Nanobody mutations against the DNA polymerase beta-like region from Methanospirillum

The starting design is a nanobody that sets all three of its CDR loops against a largely helical face of the target, the DNA polymerase beta-like region from Methanospirillum. Every structure and binding effect described here is computed rather than measured.

Target sequence: MNRDQEGFSSDEKVIFNVIYSYASQIQEKYGEKIKRVILFGSWARGEGNSGSDVDLLVITSKLPIKSKIDIIGTACSFFTKTNVYLSIKVFSEDEFEQERDFSFIKTVIMEGKQIA

Starting nanobody: QVQLQESGGGTVQPGGSLKLSCSAAPEDIDSIVVMGWFRQAPGQEREFVAGIILIVGTTYYADSVKGRFTISRDNAMNAVYLQMNSVKAEDTAVYYCAAKRFAFTNFRSQRGYYWGQGTQVTVSS

Computed backbone of the complex, before any changes:
Amino acid sequence: MNRDQEGFSSDEKVIFNVIYSYASQIQEKYGEKIKRVILFGSWARGEGNSGSDVDLLVITSKLPIKSKIDIIGTACSFFTKTNVYLSIKVFSEDEFEQERDFSFIKTVIMEGKQIA
Amino acid sequence: QVQLQESGGGTVQPGGSLKLSCSAAPEDIDSIVVMGWFRQAPGQEREFVAGIILIVGTTYYADSVKGRFTISRDNAMNAVYLQMNSVKAEDTAVYYCAAKRFAFTNFRSQRGYYWGQGTQVTVSS
């Protein structure tokens, strides 16, 4: 698959447009409470394809559970509009730090690419 | 670079309507995440007016224009529109089309936008 001058294939352009659009929407609603958005999994490893989920870790300041559910649920509207499945996990900064020695967070730290 | 072309500015009476248009080159559109409008009145800082997340169509408005202005898109024309209704004297400003490429930032902020040259809107009798 040919890459443009920015190094993106056509499939990667679609995926990254979806990722940045999602990030923009949650940042508009929650502002500075959205601290980081990290891509991990197959797309972060350069192994993604049309059948791969897009794995995102959203790191926030402390939020009520209703807001965390809303952040995750926003991914559903993106799927219906774009046919790209966003798999969202939401951690507070404290939860991320507390769990940094656990296998999931270690994997995100090793392979993750910070989107925001 | 993103090249933006605005049109539709002019003079309108208070309470009237005006429609602004902004287009991006077709080769730029697939990397543009957000398009929007900012405005700058004489002696003021440039301020956010309206924004749209292109791929999903979600729209956002400054409080001062909610209910009066509508931002929309036309993917076939690679264009974004600002419909201005019930205009007021305080809407007089240069209106700038703005676009963000692959970037995560608060899109109400001026940082990181590509800008059009601006189009004057004047509300007067």
């Amino acid at each position: 698959m040919n890459r443009d001058q920015e190094g993106f294939s056509s499939d990667e352009k679609v995926i990254f447009n979806v990722i940045y659009s999602y990030a923009s929407q949650i940042q508009e609603k929650y502002g500075e409470k959205i601290k980081r958005v990290i891509l991990f999994g197959s797309w972060a490893r350069g192994e993604g394809n049309s059948g791969s989920d897009v794995d995102l870790l959203v790191i926030t300041s402390k939020l009520p559970i209703k807001s965390k559910i809303d952040i995750i649920g926003t991914a559903c509207s993106f799927f219906t509009k774009t046919n790209v499945y966003l798999s969202i996990k939401v951690f507070s900064e404290d939860e991320f730090e507390q769990e940094r020695d656990f296998s999931f967070i270690k994997t995100v730290i090793m392979e993750g690419k910070q989107i925001a | 670079q993103v090249q933006l072309q605005e049109s539709g500015g002019g003079t309108v009476q208070p309470g009237g309507s005006l429609k602004l248009s902004c287009s991006a080159a077709p080769e730029d559109i697939d990397s543009i995440v957000v398009m929007g409008w900012f405005r700058q009145a004489p002696g003021q800082e440039r301020e956010f007016v309206a924004g749209i997340i292109l791929i999903v169509g979600t729209t956002y408005y400054a409080d001062s224009v909610k209910g009066r202005f509508t931002i929309s898109r036309d993917n076939a024309m690679n264009a974004v529109y600002l419909q201005m209704n019930s205009v007021k004297a305080e809407d007089t400003a240069v209106y700038y089309c703005a676009a963000k490429r692959f970037a995560f930032t608060n899109f109400r902020s001026q940082r990181g936008y590509y800008w059009g040259q601006g189009t004057q809107v004047t509300v007067s009798s």

Numbering is sequential along each chain and follows no antibody scheme. CDR1 meets target N17, Y20 and S21. CDR2 lies along the same helix and reaches a second one at target F78, K81 and T82. CDR3 spans the site, with salt bridges from binder R101 to target E6 and from binder R108 to target E28. All mutations are in the nanobody, and each design is compared with the working design, the best one so far.

The first design carries I32M in CDR1, where the isoleucine makes a backbone hydrogen bond to target N17. The modelled interaction gets much weaker, and the complex has no reliable arrangement. Since the original contact uses the backbone, the side chain may matter for shaping the loop.

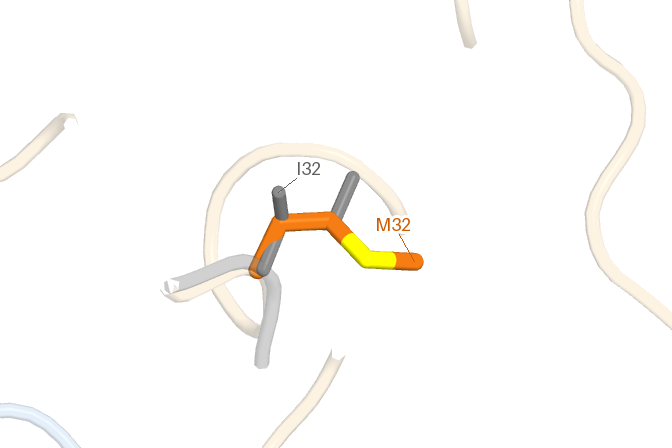
The I32M site, with the old side chain gray and the new one orange; target residues, blue in close-ups, are too distant to appear here. Only one of the repeated predictions is pictured each time, with dashes for its possible hydrogen bonds; the discussion ignores those that don't recur across predictions.

I53Y changes a CDR2 isoleucine that rests against target S21, S24 and Q25. This is expected to hurt badly. The nanobody can no longer be placed with confidence, perhaps because a tyrosine ring is too large to fit so close to the helix.

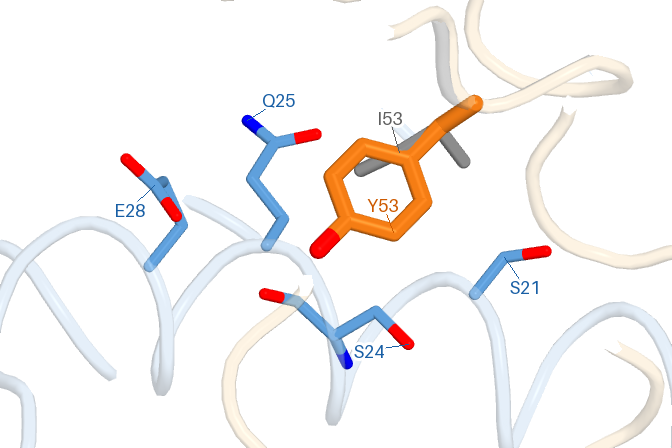
I53Y laid onto the earlier pose, with target S21, S24, Q25 and E28.

I53Q puts glutamine in the same spot, opposite target S21, S24 and Q25. The modelled interaction is far weaker, with no dependable pose. Although these target residues are polar, they seem to serve as a packing surface better suited to an aliphatic side chain.

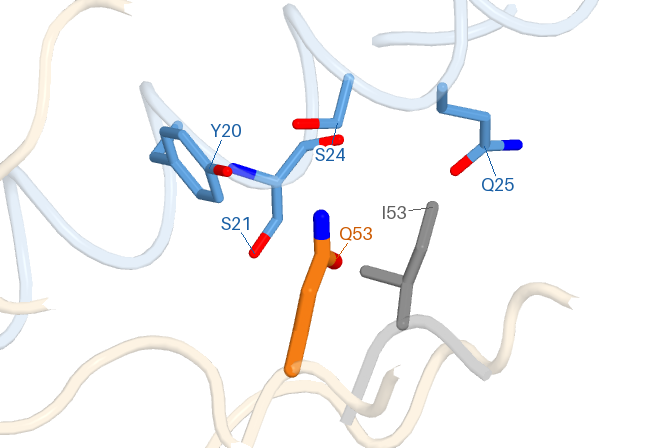
I53Q with target Y20, S21, S24 and Q25.

In CDR3, T105V replaces a threonine whose backbone hydrogen-bonds to target Q27. The mutation is expected to hurt, and it leaves the binding geometry uncertain. Valine has nearly the same shape, which suggests that the threonine hydroxyl is useful.

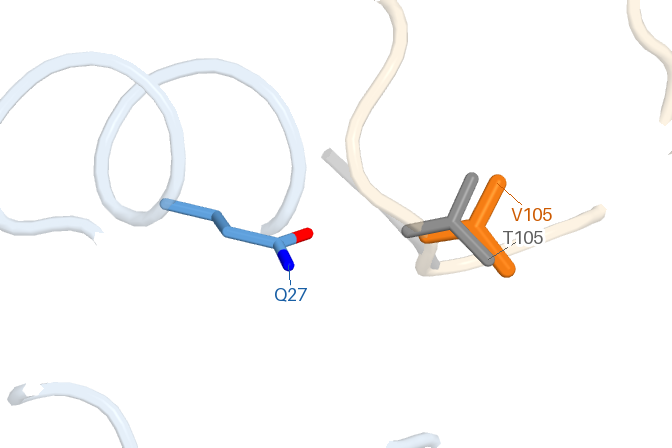
T105V beside target Q27.

D30S+V33A shortens two CDR1 residues: D30 has a backbone hydrogen bond to target N17, and V33 leans on target Y20 and S21. Together they weaken the modelled interaction greatly, and no clear pose emerges. Lost charge, lost packing or both could be responsible.

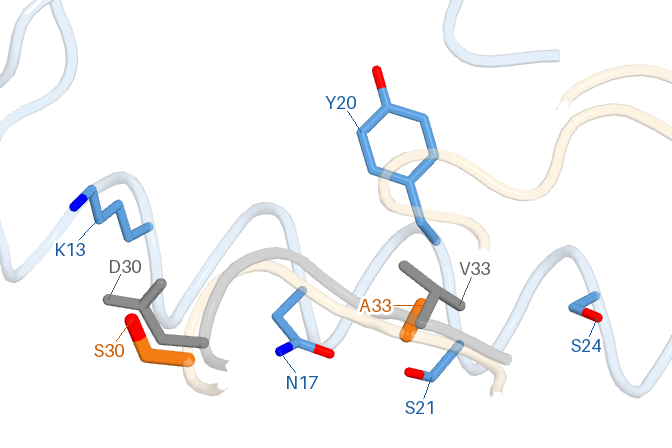
D30S+V33A with target K13, N17, Y20, S21 and S24.

F102D+F104Y alters two CDR3 rings. Binder F102 lies among target F8, K13, F16, N17 and Y20, while binder F104 touches target Y20, A23, Q27 and A116. The pair is expected to hurt severely, and its placement is unreliable. Burying a carboxylate among aromatic residues is a plausible cause, though the tyrosine may contribute.

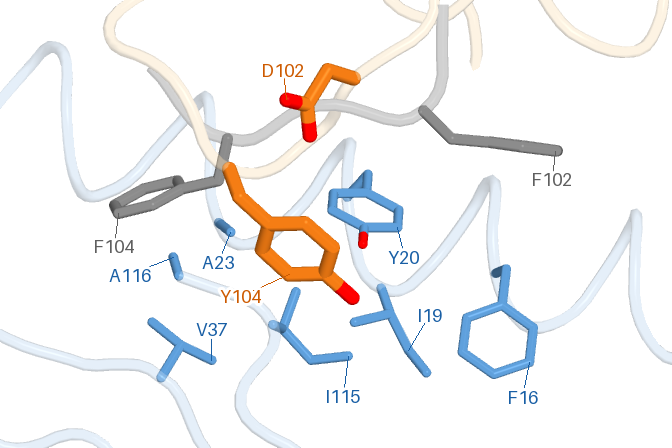
F102D+F104Y laid onto the earlier pose, near target F16, Y20, A23 and A116.

I32S puts a small polar residue at the CDR1 position whose backbone bonds to target N17. The modelled interaction gets weaker, and the pose is unresolved. Serine may offer too little bulk to support the loop as isoleucine does.

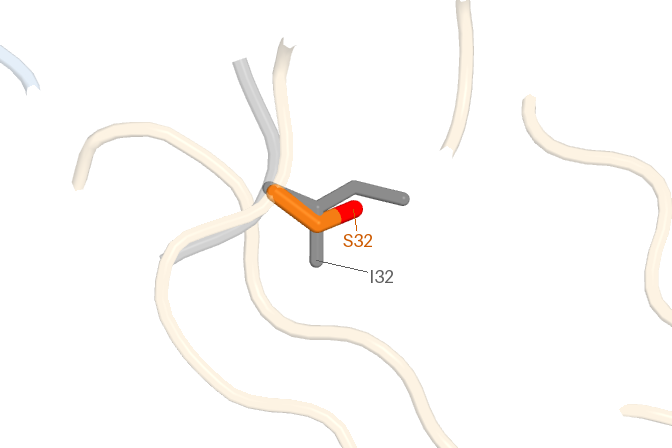
I32S, with no target residue close enough to be drawn.

I55P replaces a CDR2 residue that bridges two helices, touching target N17, V18, S21 and T82. A much weaker interaction is predicted, without a trustworthy pose. Proline restricts the backbone and removes its amide hydrogen, so it may distort the loop as well as give up packing.

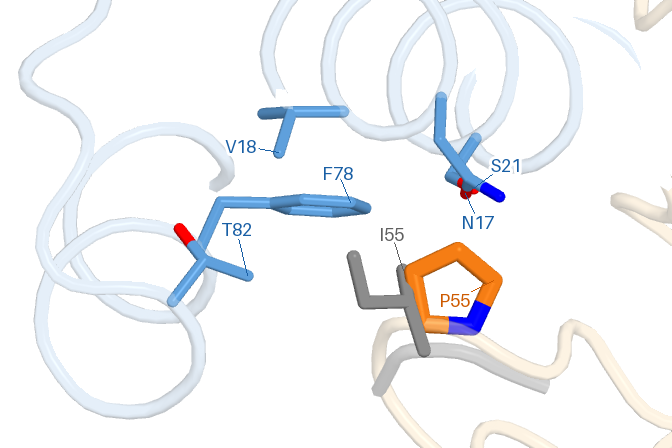
I55P laid onto the earlier pose, with target N17, V18, S21, F78 and T82.

A103G+F107I changes CDR3, where A103 only grazes target Y20 and F107 rests on target E28. The modelled interaction gets much stronger, and this becomes the working design. Binder G103 still hardly meets the target, but I107 lies against target S24, and binder T105 gains packing with target A23 and S24 and a backbone hydrogen bond to S24. The smaller residues probably let the loop settle closer to the helix, although neither can be credited alone.

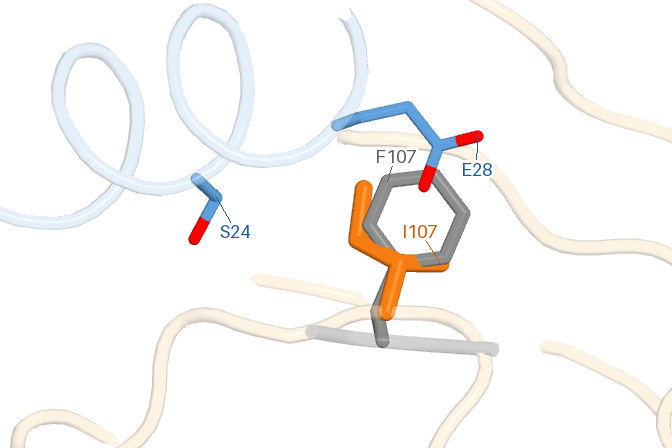
F107I with target S24 and E28.

F102E+G103A restores the alanine near target Y20 and puts an acid in place of the ring that touches target D4, F8, K13, F16, N17 and Y20. This is expected to hurt a great deal. Binder E102 finds no lasting contact, I55 loses target V18 and F78, and T105 loses target A23, while F104 regains target A23, Q27 and A116. Glutamate likely suits this acid-flanked aromatic patch poorly, and alanine may undo the loop's adjustment.

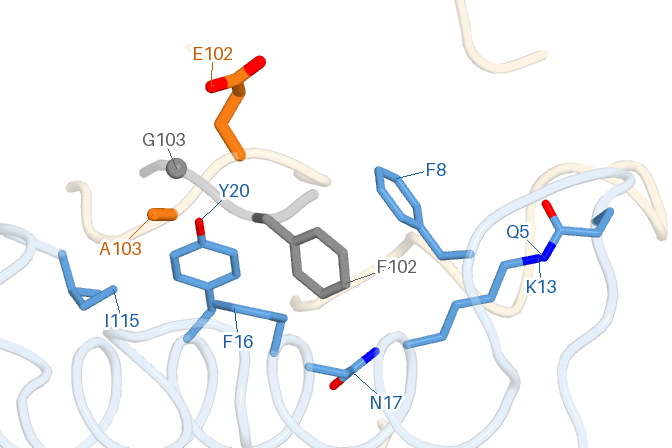
F102E+G103A near target F8, K13, F16, N17 and Y20.

I53L shifts the branch point of the side chain facing target S21, S24 and Q25. It is expected to help, and it is carried forward. Leucine keeps target S21 and Q25, and binder V56 gains a backbone hydrogen bond to target K81, although binder I55 loses target V18 and F78. Unlike tyrosine or glutamine, leucine preserves both size and aliphatic character, and it may let CDR2 sit a little differently.

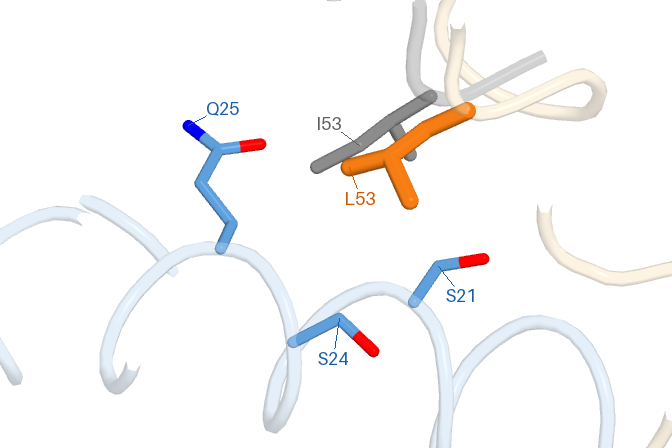
I53L with target S21, S24 and Q25.

I55V+F102R trims the residue touching target N17 and T82 and replaces the ring among target F8, K13, F16, N17 and Y20. The modelled interaction is about unchanged, so the working design stays. Binder V55 keeps its partners, and R102 lies along target F8, F16, N17 and Y20, hydrogen-bonds to N17 and forms salt bridges with target D4 and E6. Binder D30 also pairs with target K13. These gains may be offset by the lost backbone hydrogen bonds of binder I32 and N106 and reduced packing by T105.

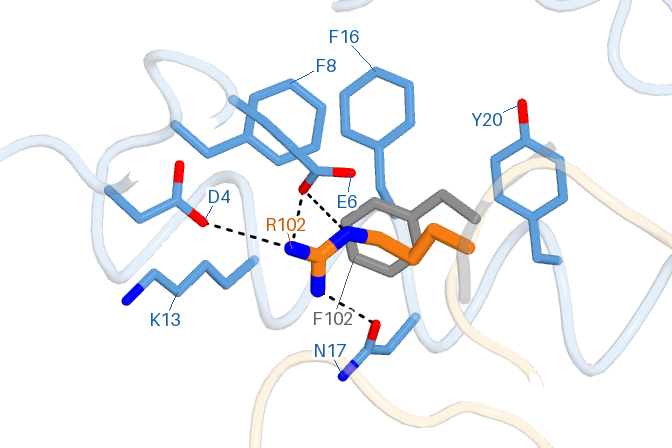
F102R with target D4, E6, F8, K13, F16, N17 and Y20.

I32L swaps in an isomer at the position that bonds through its backbone to target N17. The modelled interaction weakens. That bond survives, and the loss of packing between binder T105 and target S24 offers no direct explanation. Taken with methionine and serine, the result suggests that CDR1 depends on isoleucine's particular shape.

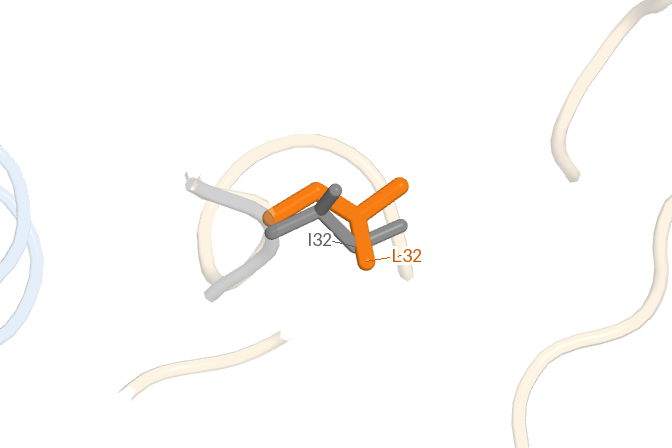
I32L, with no target residue near enough to appear.

V33I+I107L changes the valine against target Y20 and S21 and the isoleucine against target S24. The pair is expected to make little difference and is not kept. Binder I33 touches target N17 and Y20, L107 reaches target S24 and E28, and I55 regains target F78. Meanwhile binder V56 loses its bond to target K81 and T58 its packing with target Q25, so the changes may simply cancel.

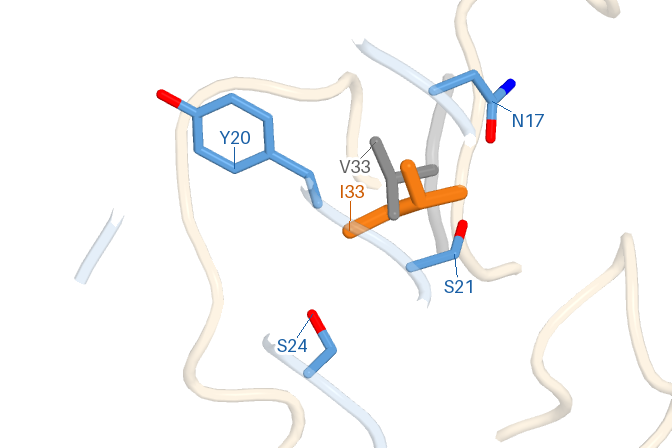
V33I with target N17, Y20, S21 and S24.

V56W enlarges the CDR2 residue that sits against target F78 and K81 and bonds to K81 through its backbone. The modelled interaction becomes far weaker, with no convincing placement. There is probably too little room for tryptophan against this helix.

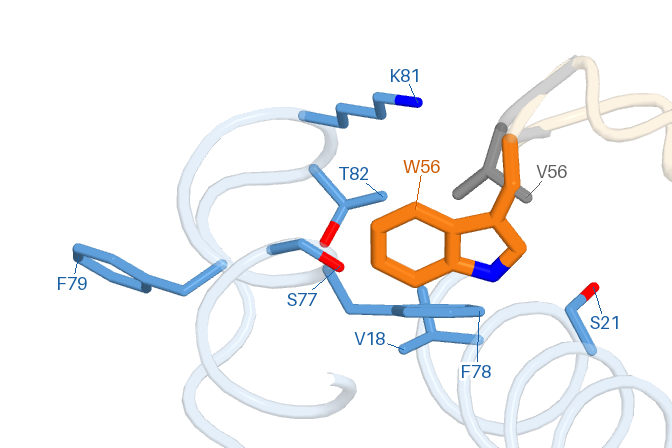
V56W laid onto the earlier pose, near target V18, F78, K81 and T82.

N106R replaces a CDR3 asparagine with a backbone hydrogen bond to target Q27. The modelled interaction gets stronger, and the mutation joins the working design. Arginine lies along Q27 and forms a salt bridge with target E32, the likely source of the gain. Elsewhere, binder V33 picks up target N17 as F102 lets go of it, and binder T105 loses its packing with target S24.

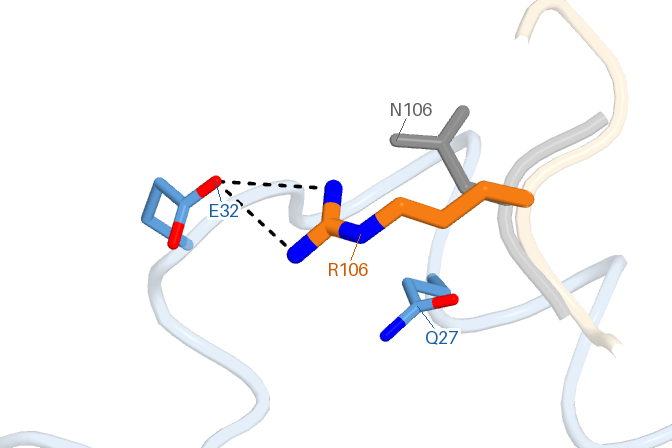
N106R with target Q27 and E32.

F102Q puts a neutral amide in place of the ring contacting target F8, K13, F16 and Y20. It is expected to hurt. Glutamine keeps F16 and Y20 and hydrogen-bonds to the K13 backbone, but it loses F8, and binder V33 loses target N17. The new bond apparently does not repay the reduced cover of the aromatic patch.

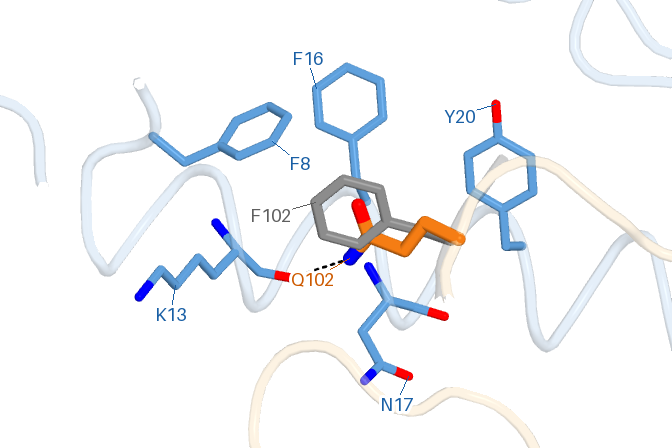
F102Q with target F8, K13, F16, N17 and Y20.

The best design overall is I53L+A103G+N106R+F107I. Its modelled interaction is much stronger than that of the starting nanobody, and its interface is predicted with confidence.

Final nanobody: QVQLQESGGGTVQPGGSLKLSCSAAPEDIDSIVVMGWFRQAPGQEREFVAGILLIVGTTYYADSVKGRFTISRDNAMNAVYLQMNSVKAEDTAVYYCAAKRFGFTRIRSQRGYYWGQGTQVTVSS

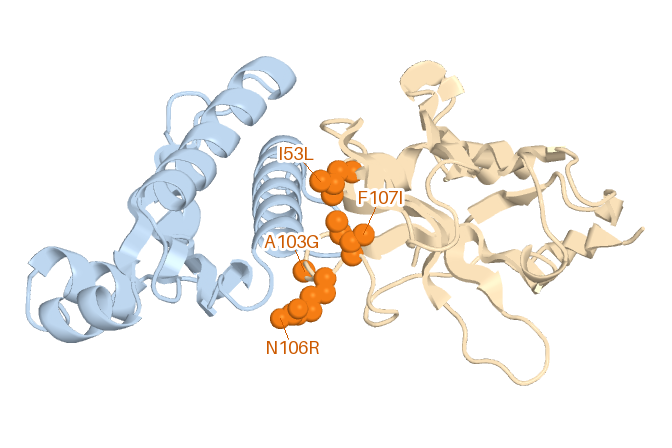
The final complex, with the target pale blue, the nanobody pale orange and the side chains that differ from the start as orange spheres.

Against this target, the predictions favor compact aliphatic side chains along the helices: binder V33 against target N17, Y20 and S21, L53 against target S21 and Q25, and I55 and V56 over target F78, K81 and T82. Binder D30 and I32 hold target N17 through backbone hydrogen bonds, and isoleucine is preferred at 32 over every replacement tried. Binder T58 and Y60 add contacts with target Q25 and E28.

In CDR3, they favor phenylalanine at 102 for the patch around target F8, F16 and Y20, with arginine comparable when paired with I55V. Binder G103 and I107 are favored together, alongside T105, which hydrogen-bonds to target S24 and Q27. Binder arginines at 101, 106 and 108 match target E6, E32 and E28, respectively. The predictions argue against large aromatics at 53 or 56, glutamine at 53 or 102, proline at 55 and valine at 105. Acids at 102 and shortened side chains at 30 and 33 also look best avoided, though that evidence comes only from paired mutations.